The target was a bacterial nicotinamidase.

Target sequence: MDSLVIVDCQYDFIDGSLACSGSHEAVAYLINFINRHEMEVLYTSDWHSPANRSFKVNGGIWPIHCVAGEKGSALDRHFFADIIDVKNRPNEENIFHKGMDDIVEEYSAFHGINKKGIPLGTMVTDHVYVGGIASEYCVKETVFELLKAGHKVTLLVKGLGYVDYNGHLVAIDAMKKLGVEILE

Starting nanobody, numbered sequentially rather than by an antibody scheme: EVQLVESGGRLVRTGGSLRLSCAASGRTFSDLHFGWFRQAPGKEREVVAAISSSSGFTRHADFVKGRFTISRDNAKNTVYLQMNSLKPEDTAVYYCAADYVGGGGDGTVYWGQGTQVTVSS

Predicted complex (target, then binder):
């Protein structure tokens, strides 16, 4: 059985403070993919304090986003409503939080932890499918860490949201060159 | 479109206490994320504490841990910084800043003009 990692499909990245291009379509594609394939589904989420240094107000480059427990940090409601296999809906065991250290820019979800403190990187299978937001940041860095740990990775291109279209294309090419299988 | 006015900065002795206020106007207060920042002469501005828009989740910098507390009063459109056990190192101009947390914001961080806090030995 393979696993699917859904990177950061949260409201702030879909239609909130840091809305990314193609995010609605990516979410719809990913839900369809989950319902058509038997996989272990794992969700990641940015989970910031209000003092996170990634924010412009705190000296970073991003607008305020994904403050823990705020509306913008929530995963898209359709993952809860429209996934047929209830085990694959988001829950306390399959949601992994990252970006909780205010002074570290944590794009990769690989070291993200669930409620029991278990890292994502220990829960994935040998072959990992990846989709989510954003292809040139959190998705790319998560894929790089998975490859470094020895995993086979398949990237779901139709399941990607992005900040900048050219950056999106560059990120896909970079991952392909490192041996990631690209699924259109 | 957001105006911030700090008040309460003054001269205090080491070990003393002080409460800063930041009055906000021009936008729905409950939609705003707030932070307190300080800048000492010759240093870069640094975050002291931040408070989220809806949940009231707070975070304080390690250098003020246990001594300073950020809070907000949505009924008064005011953010506070309670400063206890003040040290000479806390001498700085303190700024309030706000940012909009919902979609549709213009990406602008709004700053107050600052209030001077001086801690004497």
């Amino acid at each position: 059985m393979d696993s699917l990692v859904i990177v950061d499909c949260q409201y702030d990245f879909i239609d909130g403070s840091l809305a990314c291009s193609g995010s609605h379509e990516a979410v719809a594609y990913l839900i369809n993919f989950i319902n058509r394939h038997e996989m272990e589904v794992l969700y990641t989420s940015d989970w910031h304090s209000p003092a996170n240094r990634s924010f412009k107000v705190n000296g970073g480059i991003w607008p305020i986003h994904c403050v823990a427990g705020e509306k913008g940090s929530a995963l898209d409601r359709h993952f809860f409503a429209d996934i047929i296999d209830v085990k694959n809906r988001p829950n306390e065991e399959n949601i992994f939080h990252k970006g909780m250290d205010d002074i570290v820019e944590e794009y990769s979800a690989f070291h993200g932890i669930n409620k029991k403190g278990i890292p994502l990187g220990t829960m994935v299978t040998d072959h990992v499918y990846v989709g989510g937001i954003a292809s040139e940041y959190c998705v790319k860095e998560t894929v790089f860490e998975l490859l470094k740990a020895g995993h086979k990775v398949t990237l779901l291109v139709k399941g990607l949201g992005y900040v900048d279209y050219n950056g999106h294309l560059v990120a896909i090419d970079a991952m392909k060159k490192l041996g990631v299988e690209i699924l259109e | 479109e957001v105006q911030l006015v700090e008040s309460g900065g003054r001269l205090v002795r080491t070990g003393g206490s002080l409460r800063l206020s930041c009055a906000a106007s021009g936008r729905t207060f409950s939609d705003l994320h707030f932070g307190w920042f300080r800048q000492a002469p010759g240093k870069e501005r640094e975050v002291v504490a931040a408070i989220s828009s809806s949940s009231g989740f707070t975070r304080h910098a390690d250098f003020v841990k246990g001594r300073f507390t950020i809070s907000r009063d949505n009924a008064k459109n005011t953010v506070y910084l309670q400063m206890n056990s003040l040290k000479p190192e806390d001498t700085a101009v303190y700024y309030c800043a706000a940012d909009y947390v919902g979609g549709g914001g213009d990406g602008t961080v709004y700053w107050g003009q600052g209030t001077q806090v001086t801690v004497s030995s």

Every structure and binding outcome here was predicted from a modeled interface, and none was measured.

## Variant 1: position 102

With G to F at position 102, in CDR3, the nanobody ranked lower than the starting design. Neither had a reliable placement on the target, so contacts could not explain the difference. The glycine stayed.

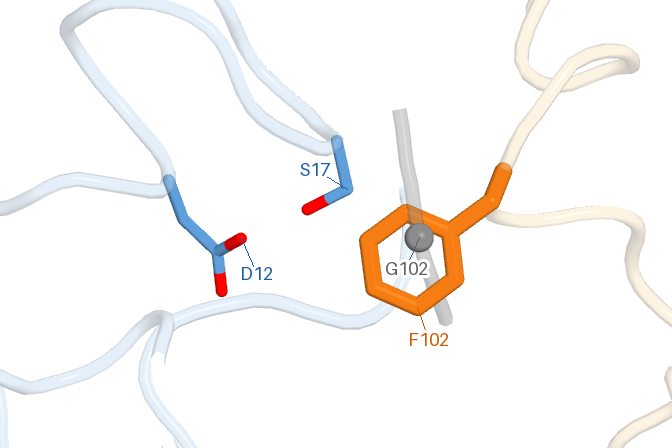
G to F at position 102, with the old side chain in gray, the new one in orange, and target D12 and S17 in blue. The close-ups each come from a single predicted structure, whose polar contacts are dashed; some don't hold up in repeat predictions, and the text doesn't count them.

## Variant 2: position 99

Changing D to E at position 99, also in CDR3, made predicted binding stronger. Unlike the start, this variant settled into a defined pose, with E99 lying against target I64 and hydrogen bonding to its backbone. Glutamate carries the same charge one methylene farther out, which probably let the carboxylate reach the target's main chain. This became the best design so far.

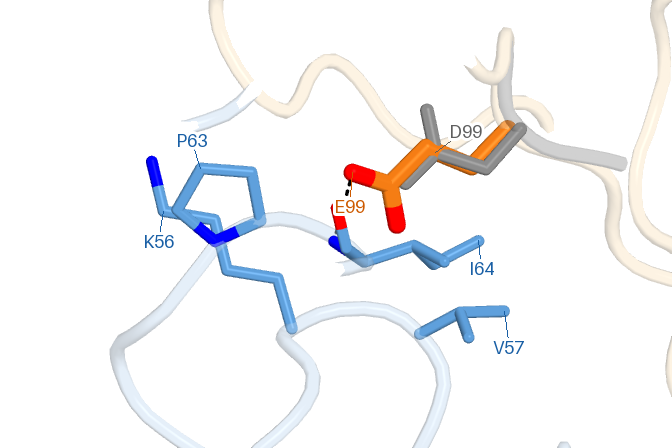
D to E at position 99, with target K56, V57, P63 and I64.

## Variant 3: position 104

The edit G to A at position 104 in CDR3 left the ranking about level. The glycine had only grazed target G16 and S17, and the alanine made no consistent contact. Elsewhere, binder S54 gained a backbone hydrogen bond to target E70 while binder D106 lost one to target K56, perhaps an even trade. The edit was not kept.

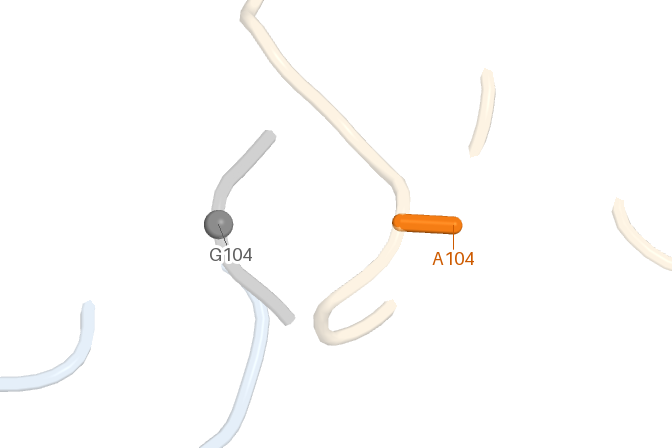
G to A at position 104, with the old binder overlaid on the new pose and no target residue near enough to draw.

## Variant 4: position 99

For E to L at position 99, the predicted effect was strongly negative. The glutamate had bonded to the backbone of target I64, whereas the leucine variant had no dependable pose. Leucine can pack but its side chain cannot hydrogen bond, which suggested that the polar tip mattered here. E99 stayed.

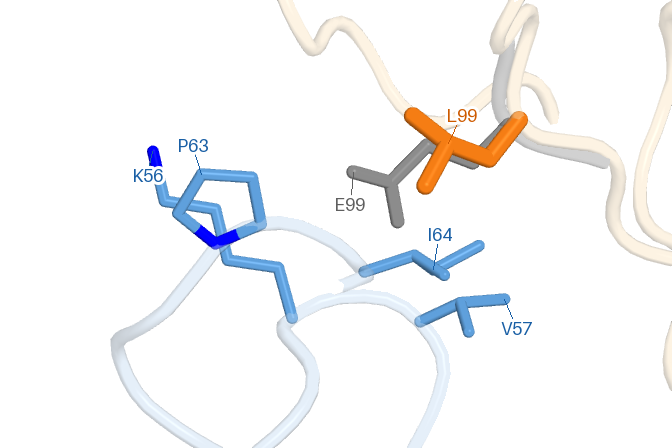
E to L at position 99, overlaid on the earlier pose, with target K56, V57, P63 and I64.

## Variant 5: position 105

A variant with G to R at position 105, in CDR3, far outperformed the best design so far in silico. The glycine had merely brushed target G16, S17 and P63. The arginine rested against target L18 and P63 and made a backbone hydrogen bond to target K56. No salt bridge appeared, so its long aliphatic stem may have mattered more than its charge.

Binder F57 also picked up target V67, a backbone hydrogen bond to target K56 passed from binder D106 to G107, and binder R59 lost its hydrogen bond to target S49. R105 was carried forward with E99.

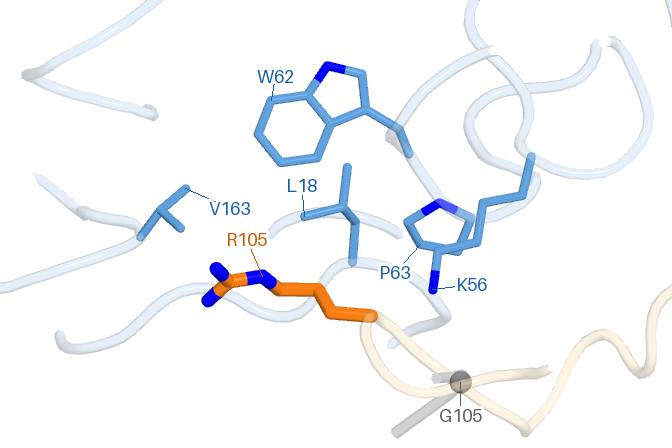
G to R at position 105, with the old binder overlaid on the new pose beside target L18, K56, W62, P63 and V163.

## Variant 6: position 55

With S to K at position 55, in CDR2, the nanobody was predicted to bind better. The lysine gave up the serine's side-chain hydrogen bond to target E70, kept the packing and backbone bond there, and added a hydrogen bond to the backbone of target G69.

Nearby, binder S52 closed against E70, binder S54 swapped a side-chain bond to E70 for a backbone one, and binder F57 left target S49 and P50 and gained G69. Lysine's reach probably helped seat CDR2 on this loop, and its charge may have suited the nearby acid. K55 joined E99 and R105 in the best design so far.

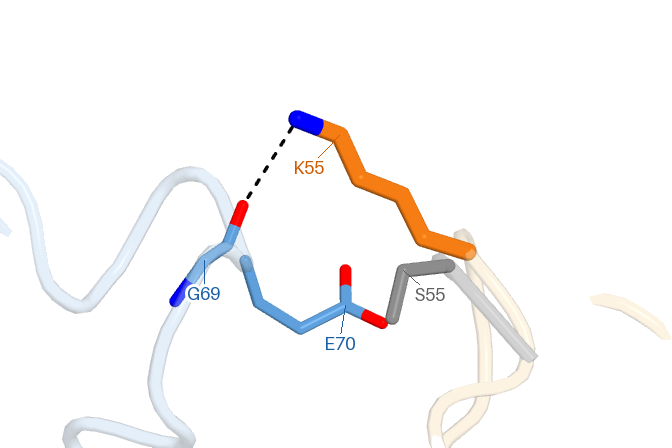
S to K at position 55, with target G69 and E70.

## Variant 7: position 106

Predicted binding was much weaker after D to W at position 106 in CDR3. The aspartate had only skimmed target K56, yet the tryptophan variant could not be placed reliably. So light a contact explained little, though a bulky indole may have disturbed the loop between R105 and G107. The edit was dropped.

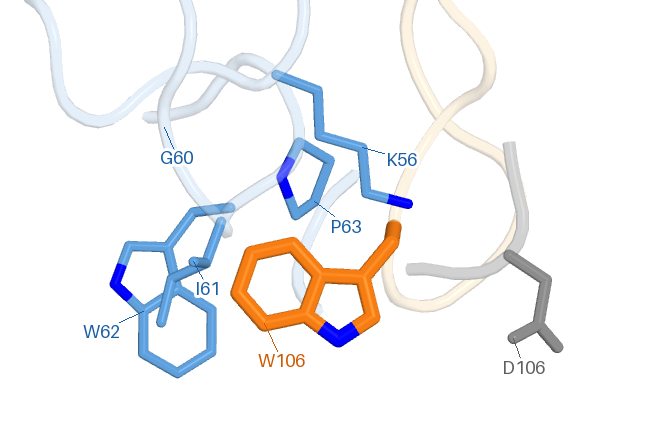
D to W at position 106, overlaid on the earlier pose, with target K56, G60, I61, W62 and P63.

## Variant 8: position 99

The variant with E to W at position 99 ranked far lower. In the best design so far, E99 nestled against target V57 and I64 and hydrogen bonded to both backbones; with tryptophan, the pose became uncertain. Together with aspartate and leucine, this suggested a site needing both glutamate's length and its carboxylate. E99 was retained.

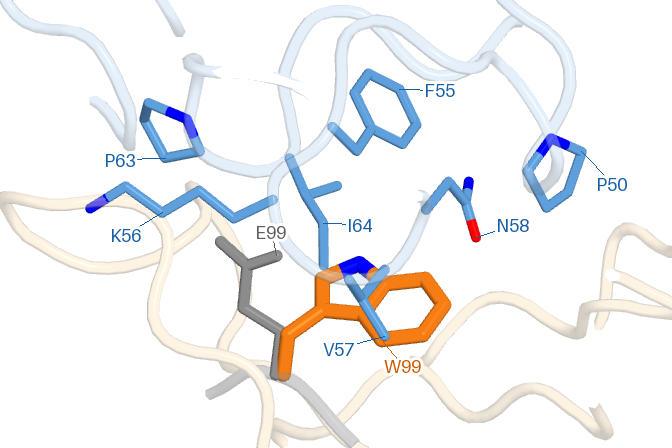
E to W at position 99, overlaid on the earlier pose, with target P50, F55, K56, V57, N58, P63 and I64.

## Variant 9: position 53

Changing S to R at position 53, in CDR2, had a large negative predicted effect. The serine had hardly met target E70, while the arginine packed against it and made a backbone hydrogen bond. Binder F57 also gained target S49, P50 and A68.

However, binder S52 lost its packing against E70, and binder K55 lost its hydrogen bonds to target G69 and E70. The arginine seemed to win its contacts by displacing more valuable ones, and it was not kept.

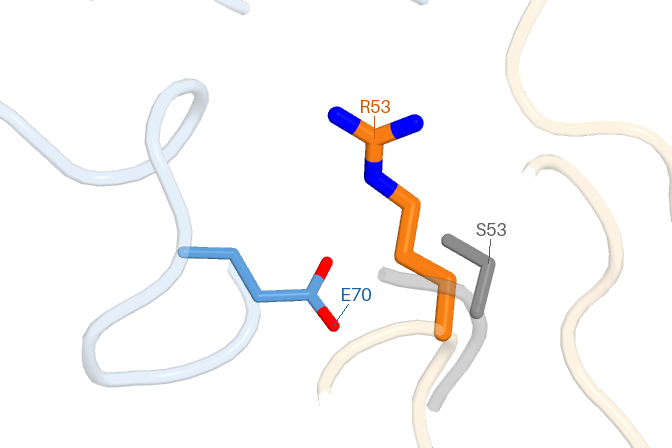
S to R at position 53, with target E70.

## Variant 10: position 105

With R to G at position 105, restoring the starting residue, the design underperformed in silico. Packing against target L18 and P63 and the backbone bond to target K56 gave way to a glancing contact with target S17. Binder H33 lost target F55, binder E99 lost its packing against target V57, and the other backbone bond to K56 moved from binder G107 back to D106. The arginine apparently steadied the wider interface, and it stayed.

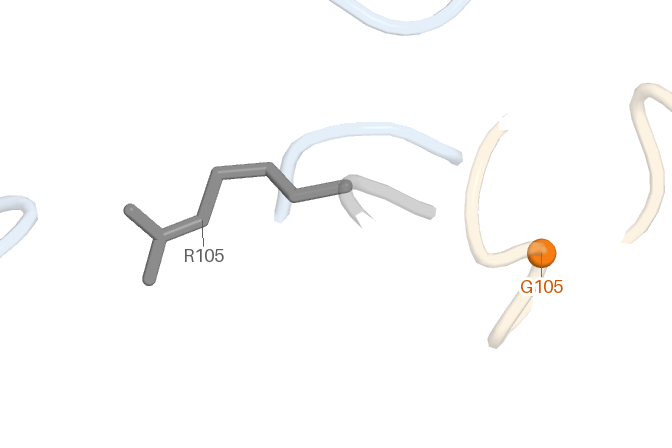
R to G at position 105, with the old binder overlaid on the new pose and no target residue near enough to draw.

## Variant 11: position 57

The predicted effect of F to V at position 57, in CDR2, was roughly neutral. The ring had lain against target G69 and E70, whereas the valine met target P50, as did binder R59. Binder K55 lost its bond to target G69, and binder E99 its packing against target V57. The new nonpolar contacts may have offset these losses. The phenylalanine was retained.

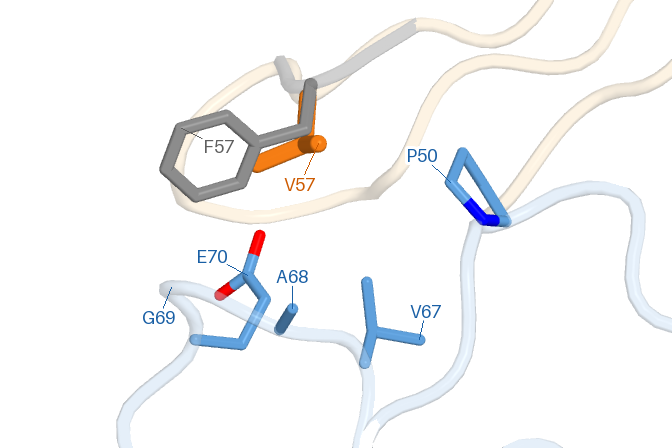
F to V at position 57, with target P50, V67, A68, G69 and E70.

## Variant 12: position 52

After S to G at position 52, in CDR2, the nanobody was predicted to bind far worse. The serine had sat against target E70 and hydrogen bonded to it, and no convincing pose emerged with glycine. Losing the hydroxyl and loosening the backbone could both have contributed. The edit was discarded.

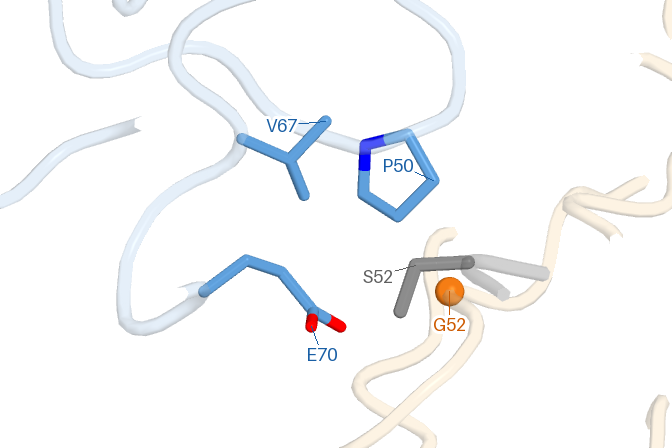
S to G at position 52, with target P50, V67 and E70.

## Variant 13: position 58

The edit T to W at position 58, in CDR2, ranked much lower. The threonine had made only marginal contact with target P50, but the tryptophan variant lacked a settled pose. The contacts did not account for this; the large ring may have disturbed binder F57 and R59 on either side. T58 stayed.

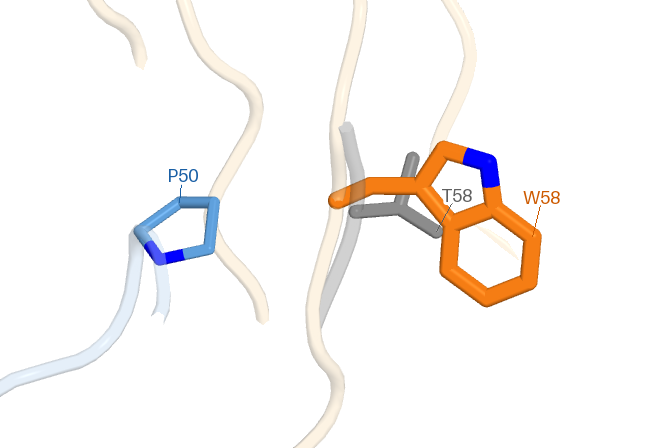
T to W at position 58, with target P50.

## Variant 14: position 52

Predicted binding became far weaker with S to L at position 52. Serine's hydrogen bond to target E70 was unavailable to leucine, and the complex was no longer well defined. Since both glycine and leucine fared poorly, the position probably needed a small hydrogen-bonding side chain. S52 was retained.

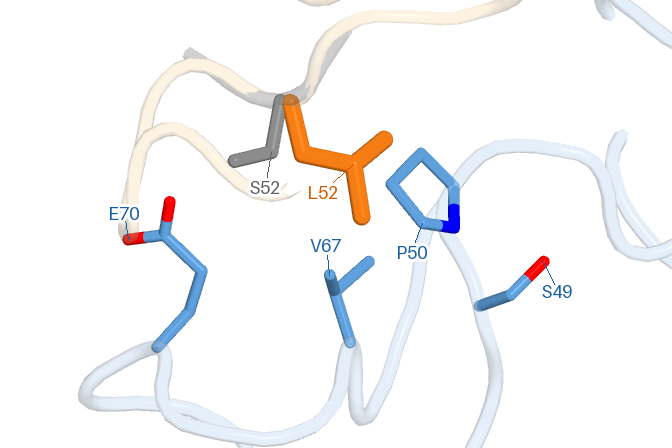
S to L at position 52, overlaid on the earlier pose, with target S49, P50, V67 and E70.

## Variant 15: position 59

A variant carrying R to W at position 59, in CDR2, underperformed heavily in silico. The arginine had run along target S49 and A51 and formed a salt bridge with target D102. The tryptophan variant had no trustworthy pose, plausibly because a rigid, neutral ring could replace neither the flexible stem nor the charge. R59 stayed.

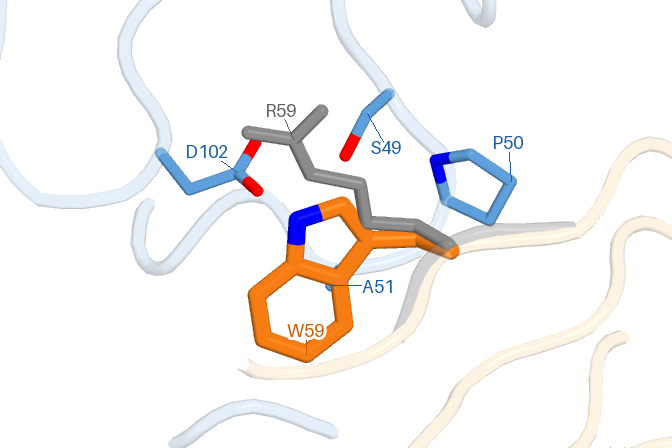
R to W at position 59, overlaid on the earlier pose, with target S49, P50, A51 and D102.

## Variant 16: position 105

For R to N at position 105, the predicted effect was negative. In place of arginine's contacts with target L18, P63 and K56, the asparagine only grazed target S17. Binder E99 lost its packing against target V57, and binder G107 its backbone bond to target K56. Like glycine, asparagine was probably too short to reach the nonpolar patch, and it was not kept.

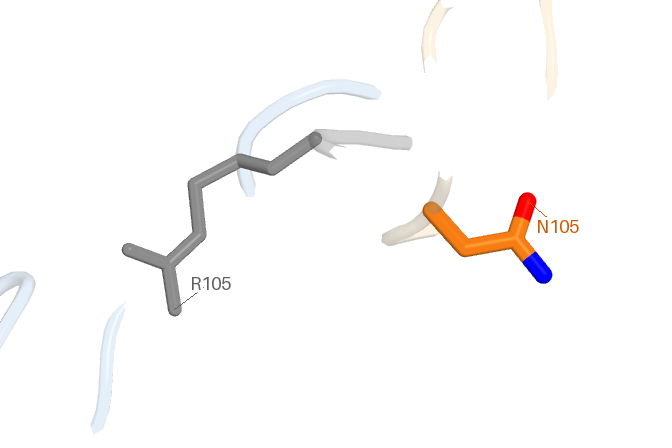
R to N at position 105, with the old binder overlaid on the new pose and no target residue near enough to draw.

## What the predictions favored

The best design overall was variant 6, which ranked far higher than the start. It combined S to K at position 55, D to E at position 99 and G to R at position 105.

Final sequence: EVQLVESGGRLVRTGGSLRLSCAASGRTFSDLHFGWFRQAPGKEREVVAAISSSKGFTRHADFVKGRFTISRDNAKNTVYLQMNSLKPEDTAVYYCAAEYVGGGRDGTVYWGQGTQVTVSS

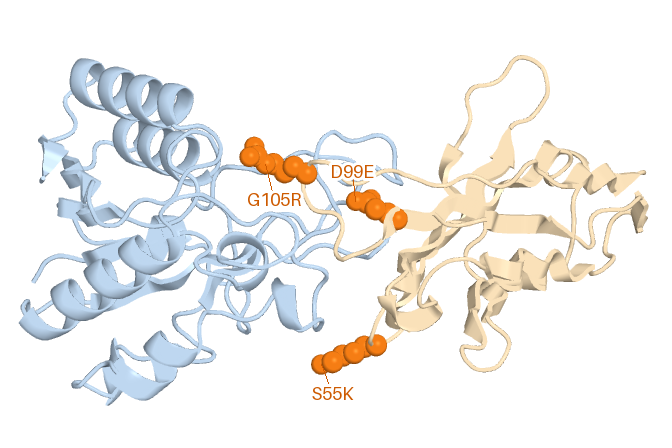
The whole final complex, with the target in pale blue, the binder in pale orange, and side chains that differ from the start as orange spheres.

The modeled site consisted of target loops, and the predictions favored side chains able to reach their exposed backbone and small nonpolar patches. In CDR3, that meant glutamate at 99 for the main chain of target V57 and I64, and a long residue, here arginine, at 105 for target L18 and P63. In CDR2, they favored a small hydroxyl at 52 for target E70, lysine at 55 for target G69 and E70, and arginine at 59 opposite target D102.

Binder H33, A50, G107, V109 and framework F37 completed the interface, mostly around target P50 and F55 to N58, but were never varied. Valine at binder position 57 and alanine at 104 were tolerated without gain.

The predictions disfavored shortening binder residue 99 or 105, putting a hydrophobic residue at 99, removing the hydroxyl at 52, and adding arginine at 53. Every large aromatic introduced, at binder positions 58, 59, 99, 102 and 106, also ranked lower, even where the original residue had scarcely touched the target.